Designing a minibinder against a Caballeronia ester cyclase

How can a helical binder cover a surface where nonpolar side chains lie among charged and polar ones? This site on an ester cyclase from Caballeronia poses that problem, since burying hydrocarbon is generally favorable but burying an unpaired charge is costly. Nothing here is measured; all structures and effects on binding are computed.

The target sequence: MQLILSDIYRGYIACLNAQDWPNLGTFVHDTLHYNERALTLDDYREMLKKDFREIPDLFFDIRLLIEAPPRIAARLRFECAPKAVFMGLRIDGKRVVFCENVFYEFREGKIDTVWSVIDKAAIEAQL

The 94-residue starting binder: DDDDDDEMSEEDKKEFEELLKELRKLEKLVDDSDDDGDEEVDELVESRLPEIRARLKRLGRNHKHRRIYNRAVAVLYRIMFKVARREERREREQ

Modelled complex:
Amino acid sequence: MQLILSDIYRGYIACLNAQDWPNLGTFVHDTLHYNERALTLDDYREMLKKDFREIPDLFFDIRLLIEAPPRIAARLRFECAPKAVFMGLRIDGKRVVFCENVFYEFREGKIDTVWSVIDKAAIEAQL
Amino acid sequence: DDDDDDEMSEEDKKEFEELLKELRKLEKLVDDSDDDGDEEVDELVESRLPEIRARLKRLGRNHKHRRIYNRAVAVLYRIMFKVARREERREREQ
Repeated sequence: MQLILSDIYRGYIACLNAQDWPNLGTFVHDTLHYNERALTLDDYREMLKKDFREIPDLFFDIRLLIEAPPRIAARLRFECAPKAVFMGLRIDGKRVVFCENVFYEFREGKIDTVWSVIDKAAIEAQL
Repeated sequence: DDDDDDEMSEEDKKEFEELLKELRKLEKLVDDSDDDGDEEVDELVESRLPEIRARLKRLGRNHKHRRIYNRAVAVLYRIMFKVARREERREREQ
């Protein structure tokens, strides 16, 4: 059986959407770089868990997926209601729609580096 | 742990339950085996994956947001990853 990188990535996203935190290490290295910051897997897991606590209806919806091994580029869409403040913006439970453009680099089948940009301006325009 | 399934048909609920049961059984087979005798286990598991993937793809058309769907997909890809890595190791050692 031959796995391609997009299969691994879809599994990673399903892991997030299931909040399957004990198994995050299947898809992510013990250390990674996130927007030029070195994180441990535990750091990354806690960051994501915090996101789900602040946005209980968070769901990662893949709208564009480009595979160019060892890299993935994706556009993720969110339609959700952050409870209070998100990205420095007072949302207070309003339903907002926004996207994240994100690049990943994989090493040995696991995520090694993440470069993420969230469209904050789109959120601001809905407030 | 509540599924948001008020709108999900009974047929789809049963299909998810059957799929998760099979996926967990396959994962246990993989996890309980080791590399010395595991090629037969891996081949058995691989023979089931195409059907399971197709059923999940169909269910995903209407249920991609549901926790039960994402749980099933996550287990599927975890199994696929484990089997693929074991096959790579065996091929390198030849």

The binder meets the target through helix 3, helix 4 and the loop between them. Each variant alters the running best, initially the starting design, and all substitutions are in the binder.

1. After N70E, does the binder hold the target more or less avidly? Less avidly, the model predicts. In helix 4, binder Asn70 rests against target Asn17 and Ala18, whereas glutamate trades Ala18 for target Phe59. The binder's loop also loses two contacts, the Lys64 salt bridge to target Asp61 and His65 against Phe59, suggesting that the substitution unsettles this edge.

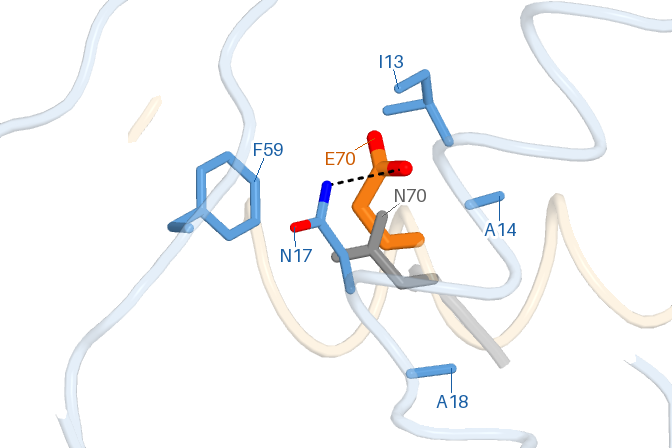
N70E near target Asn17, Ala18 and Phe59, with the old side chain gray, the new one orange and target residues blue. Dashes in these pictures mark polar contacts in a single prediction; a bond that most other predictions lack is treated as absent in the text.

2. Is binding lost with P50E? No, it is predicted to improve, and this variant becomes the running best. Neither side chain steadily touches the target, though binder Asn70 gains contact with target Ala14. Proline cannot donate a backbone hydrogen bond, so replacing it may steady helix 3.

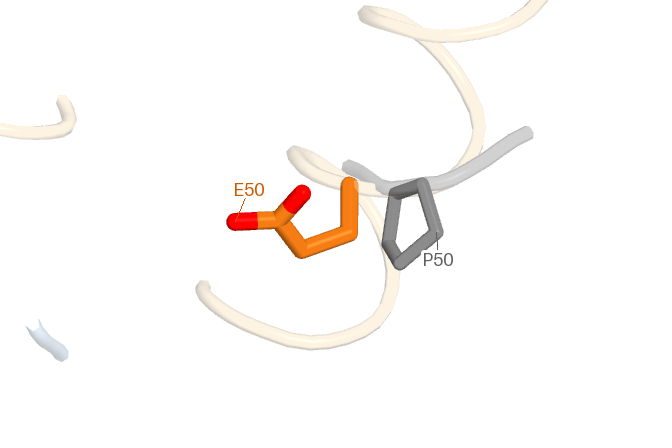
P50E, with no target residue close enough to draw.

3. Does combining E46T, R53V, R67N and F81L lose or gain affinity? It loses a great deal of predicted affinity, and the binder adopts a different pose. Binder Glu46's hydrogen bond to the target Met1 backbone disappears, as do Arg53's salt bridge to target Asp7 and Arg67's contacts. Binder position 81 leaves target Leu3, Ile8, Thr26 and Phe27 for Phe103 and Trp115. No single substitution can be blamed.

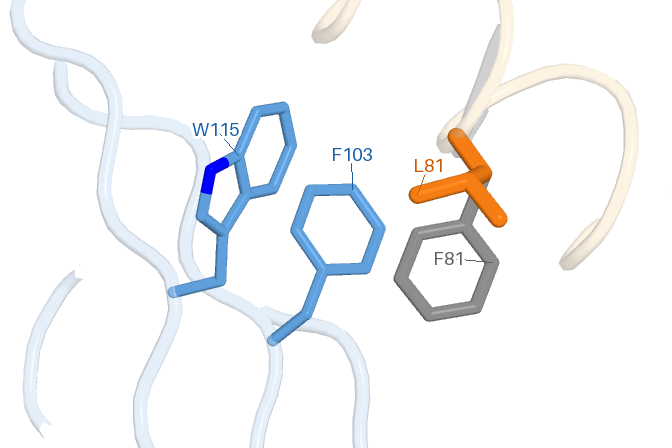
F81L beside target Phe103 and Trp115, with the old binder laid onto the new pose.

4. Imagine the running best with only K64T changed. How would its affinity compare? It is predicted to be far lower. Binder Lys64 pairs with target Asp61, while the short, uncharged threonine merely grazes target Phe59. Binder Arg67 also loses contact with target Ala18.

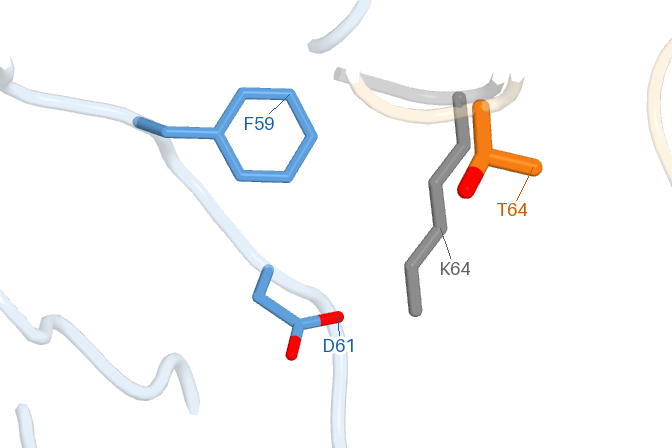
K64T with target Phe59 and Asp61.

5. Is K64V affinity-enhancing, affinity-reducing or neutral? Strongly affinity-reducing in the model. Valine likewise gives up the salt bridge to target Asp61 and only brushes Phe59. Polar and nonpolar replacements fare alike, suggesting that lysine's charge and reach are what matter.

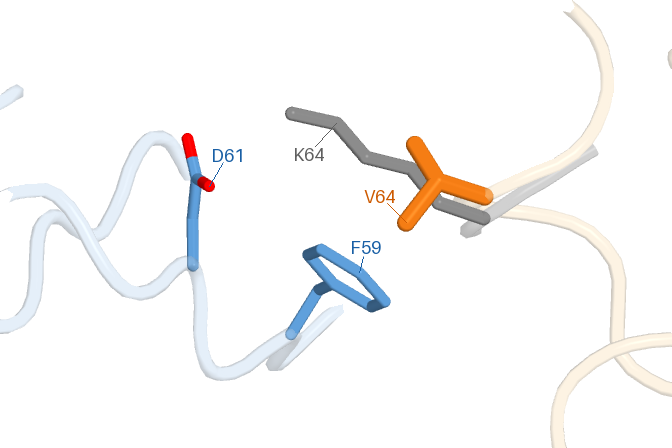
K64V with target Phe59 and Asp61.

6. After E46D, R67E, R85Q and E87R, is binding more or less avid? Much less avid, by prediction. Binder Asp46 keeps the hydrogen bond to target Met1, but Arg87 scarcely reaches that residue, and Glu67 and Gln85 find no steady partner. The loop's contacts with target Asp61 and Phe59 also vanish, leaving several possible causes.

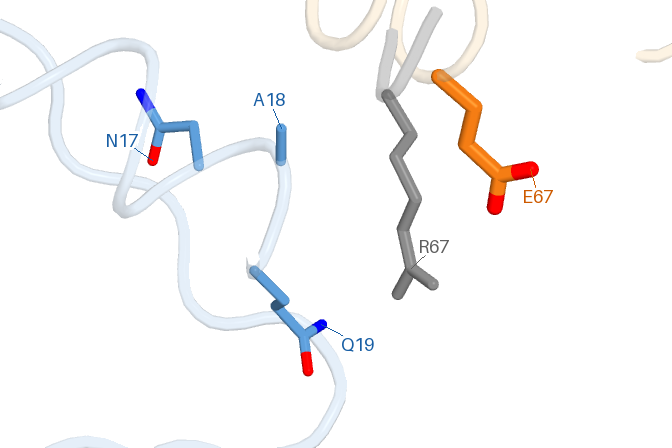
R67E with target Asn17, Ala18 and Gln19.

7. Is binding lost with E46M? Yes, predicted binding declines sharply. Binder Glu46, in helix 3, lies against target Met1 and hydrogen-bonds to its backbone. With methionine, the model cannot place the binder reliably, so there are no trustworthy new contacts to explain the loss.

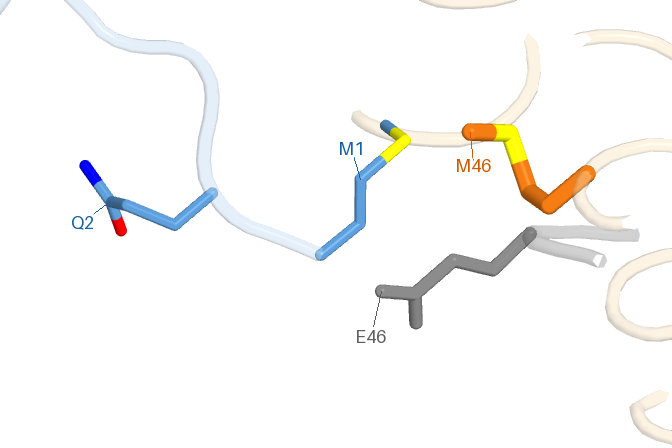
E46M with target Met1 and Gln2.

8. Could you tell me whether the variant with R61S, N70T, M80F and E87L loses or gains affinity? Its computed affinity falls steeply. Binder Thr70 exchanges target Ala14 and Ala18 for Phe59, echoing glutamate there, and Leu87 loses the hydrogen bond to target Met1. Binder Phe80 retains target Met1 and Leu3, while position 61 has no steady contact either way. Their effects cannot be separated.

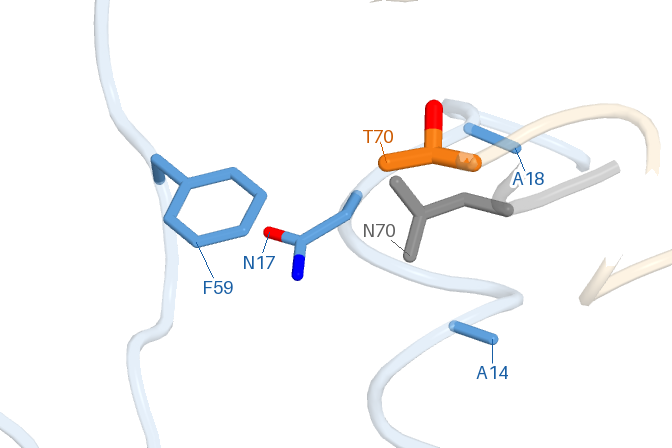
N70T with target Ala14, Asn17, Ala18 and Phe59.

9. Suppose R67G is the only change. How does affinity compare with the running best? It is expected to be much lower. Binder Arg67 lies against target Ala18 and Gln19, and glycine keeps neither contact. Glycine's flexibility may also loosen the start of helix 4.

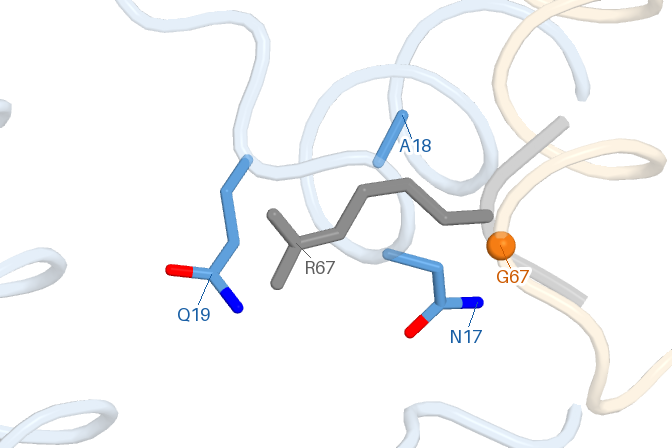
R67G with target Asn17, Ala18 and Gln19.

10. How should A84L be classified: enhancing, reducing or neutral? As reducing predicted affinity. Binder Ala84, in helix 4, only skims target Met1. Leucine reaches target Leu3, but binder Phe81 loses that same contact and Glu87 loses its hydrogen bond to Met1. The added bulk may displace its neighbors.

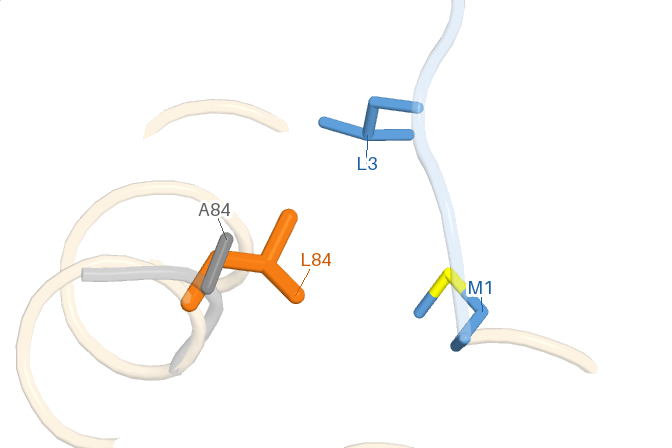
A84L with target Met1 and Leu3.

11. After R71Y, does the binder bind more or less avidly? More avidly, according to the model, so Tyr71 joins Glu50 in the running best. Binder Arg71, in helix 4, hardly meets target Ala18, whereas tyrosine settles against both Ala18 and Asp20. Its flat ring probably covers this patch better than a flexible arginine does.

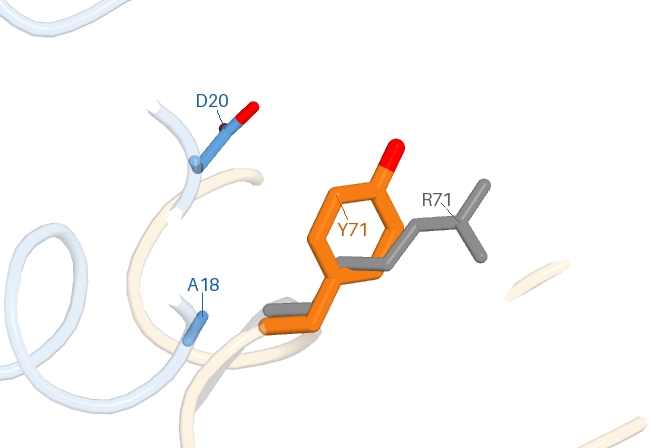
R71Y with target Ala18 and Asp20.

12. Is binding lost with H63R? Yes, modelled binding drops greatly. Neither residue at this end of helix 3 steadily touches the target, yet binder Lys64 and His65 lose target Asp61 and Phe59, and Arg67 loses a hydrogen bond to the target Ala18 backbone. The effect appears indirect, and new contacts from binder Arg66 and Phe81 do not make up for it.

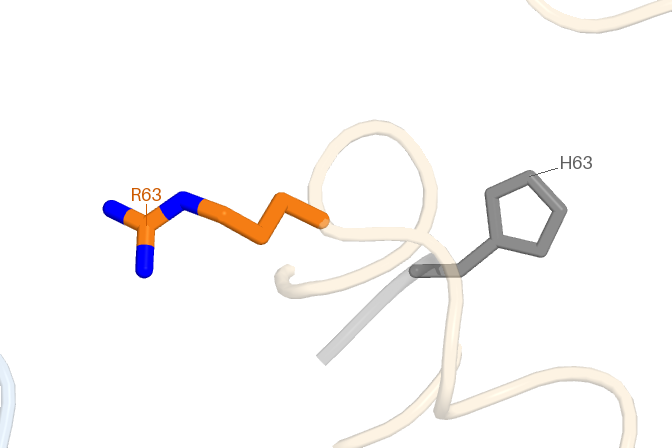
H63R, with the old binder laid onto the new pose and no target residue close enough to draw.

13. Do K64R, H65F, V73F and E87L together lose or gain affinity? The prediction is a large loss. The original residues contact target Asp61, Phe59, Ala14 and Met1, respectively. The variant has no dependable placement, so whether arginine alone could stand in for binder Lys64 remains unknown.

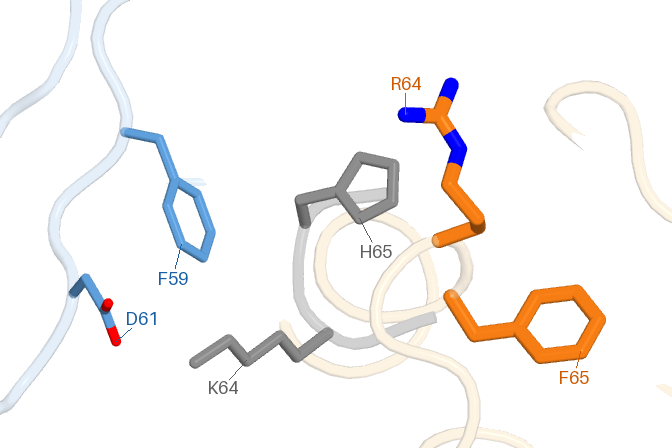
K64R and H65F near target Phe59 and Asp61, with the variant laid onto the earlier design's pose.

14. Imagine a binder differing from the running best only by K57R. How would its affinity compare? It is predicted to be roughly unchanged, and binder Lys57 stays. Both side chains carry a positive charge on helix 3, and neither makes lasting contact with the target.

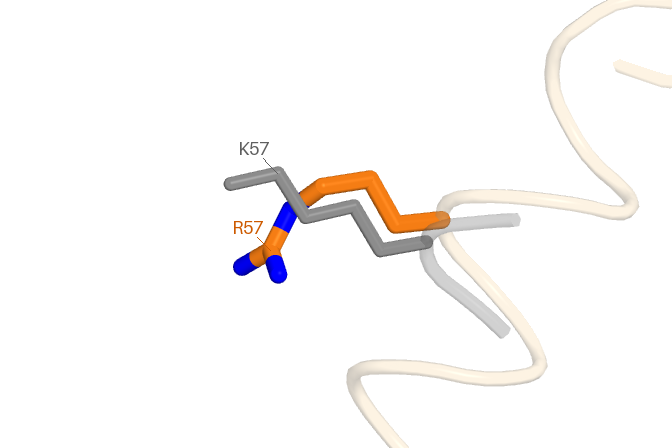
K57R, with no target residue close enough to draw.

15. Is the combination of E46H, M80A, F81L and E87R enhancing, reducing or neutral? It enhances predicted affinity, and all four are carried forward. Binder Leu81 keeps target Leu3 but exchanges Thr26, Gly109 and Lys110 for the nonpolar Ile8 and Phe27. Binder His46 touches target Met1 without the former hydrogen bond, Ala80 keeps only Leu3, and Arg87 has no steady contact. Meanwhile, binder Arg53 and Leu76 gain target Met1, and binder Tyr77 gains Leu3. Smaller side chains may let helix 4 settle closer, but no substitution is tested alone.

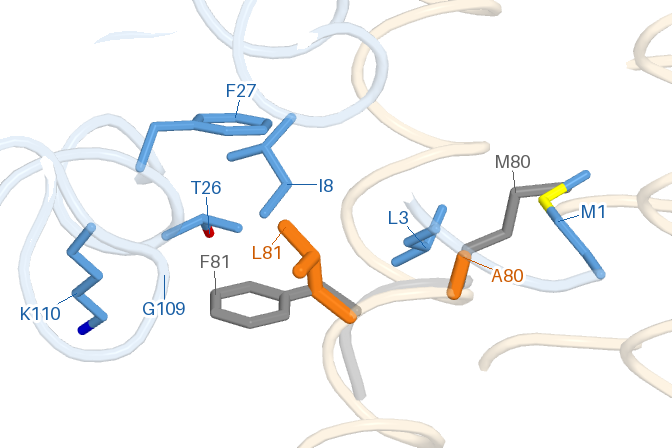
F81L and M80A with target residues including Met1, Leu3, Ile8 and Phe27.

16. After E50Q, is the target bound more or less avidly? Apparently neither; predicted binding is about the same, and binder Glu50 stays. Glutamate and glutamine both lie against target Met1, suggesting that the charge matters little here.

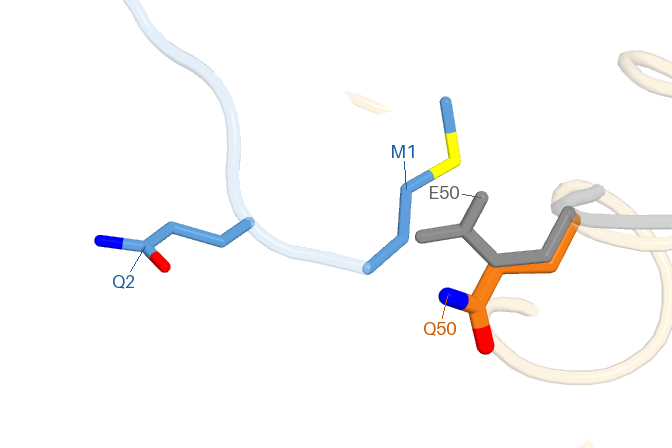
E50Q with target Met1 and Gln2.

The overall best is variant 15, which carries E46H, P50E, R71Y, M80A, F81L and E87R. It is predicted to bind far better than the start, with a confidently modelled interface.

Its sequence: DDDDDDEMSEEDKKEFEELLKELRKLEKLVDDSDDDGDEEVDELVHSRLEEIRARLKRLGRNHKHRRIYNYAVAVLYRIALKVARRRERREREQ

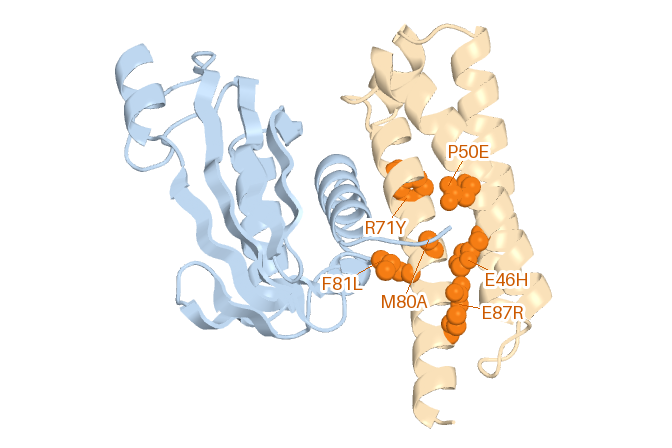
The final complex, with the target pale blue, the binder pale orange and side chains that differ from the start as orange spheres.

What does this target want from a binder? The predictions favor close packing around target Met1, Leu3, Ile8 and Phe27. Binder His46, Leu49 and Leu76 gather around Met1, while aromatic Tyr77, small Ala80 and aliphatic Leu81 cover the rest. His46, Ala80 and Leu81 are supported only as a set with Arg87.

Along the target helix bearing Ala14 and Ala18, the predictions favor a long arginine at binder position 67, a neutral asparagine at 70 and a tyrosine ring at 71. Binder Arg53, Lys64 and Arg78 supply positive charges to target Asp7, Asp61 and Asp20, respectively, with the clearest evidence for Lys64.

In the binder, the predictions argue against proline at 50, glycine at 67 and short, uncharged side chains at 64. They also disfavor methionine at 46, leucine's bulk at 84, and substitutions such as H63R and N70E that cost the loop its contacts.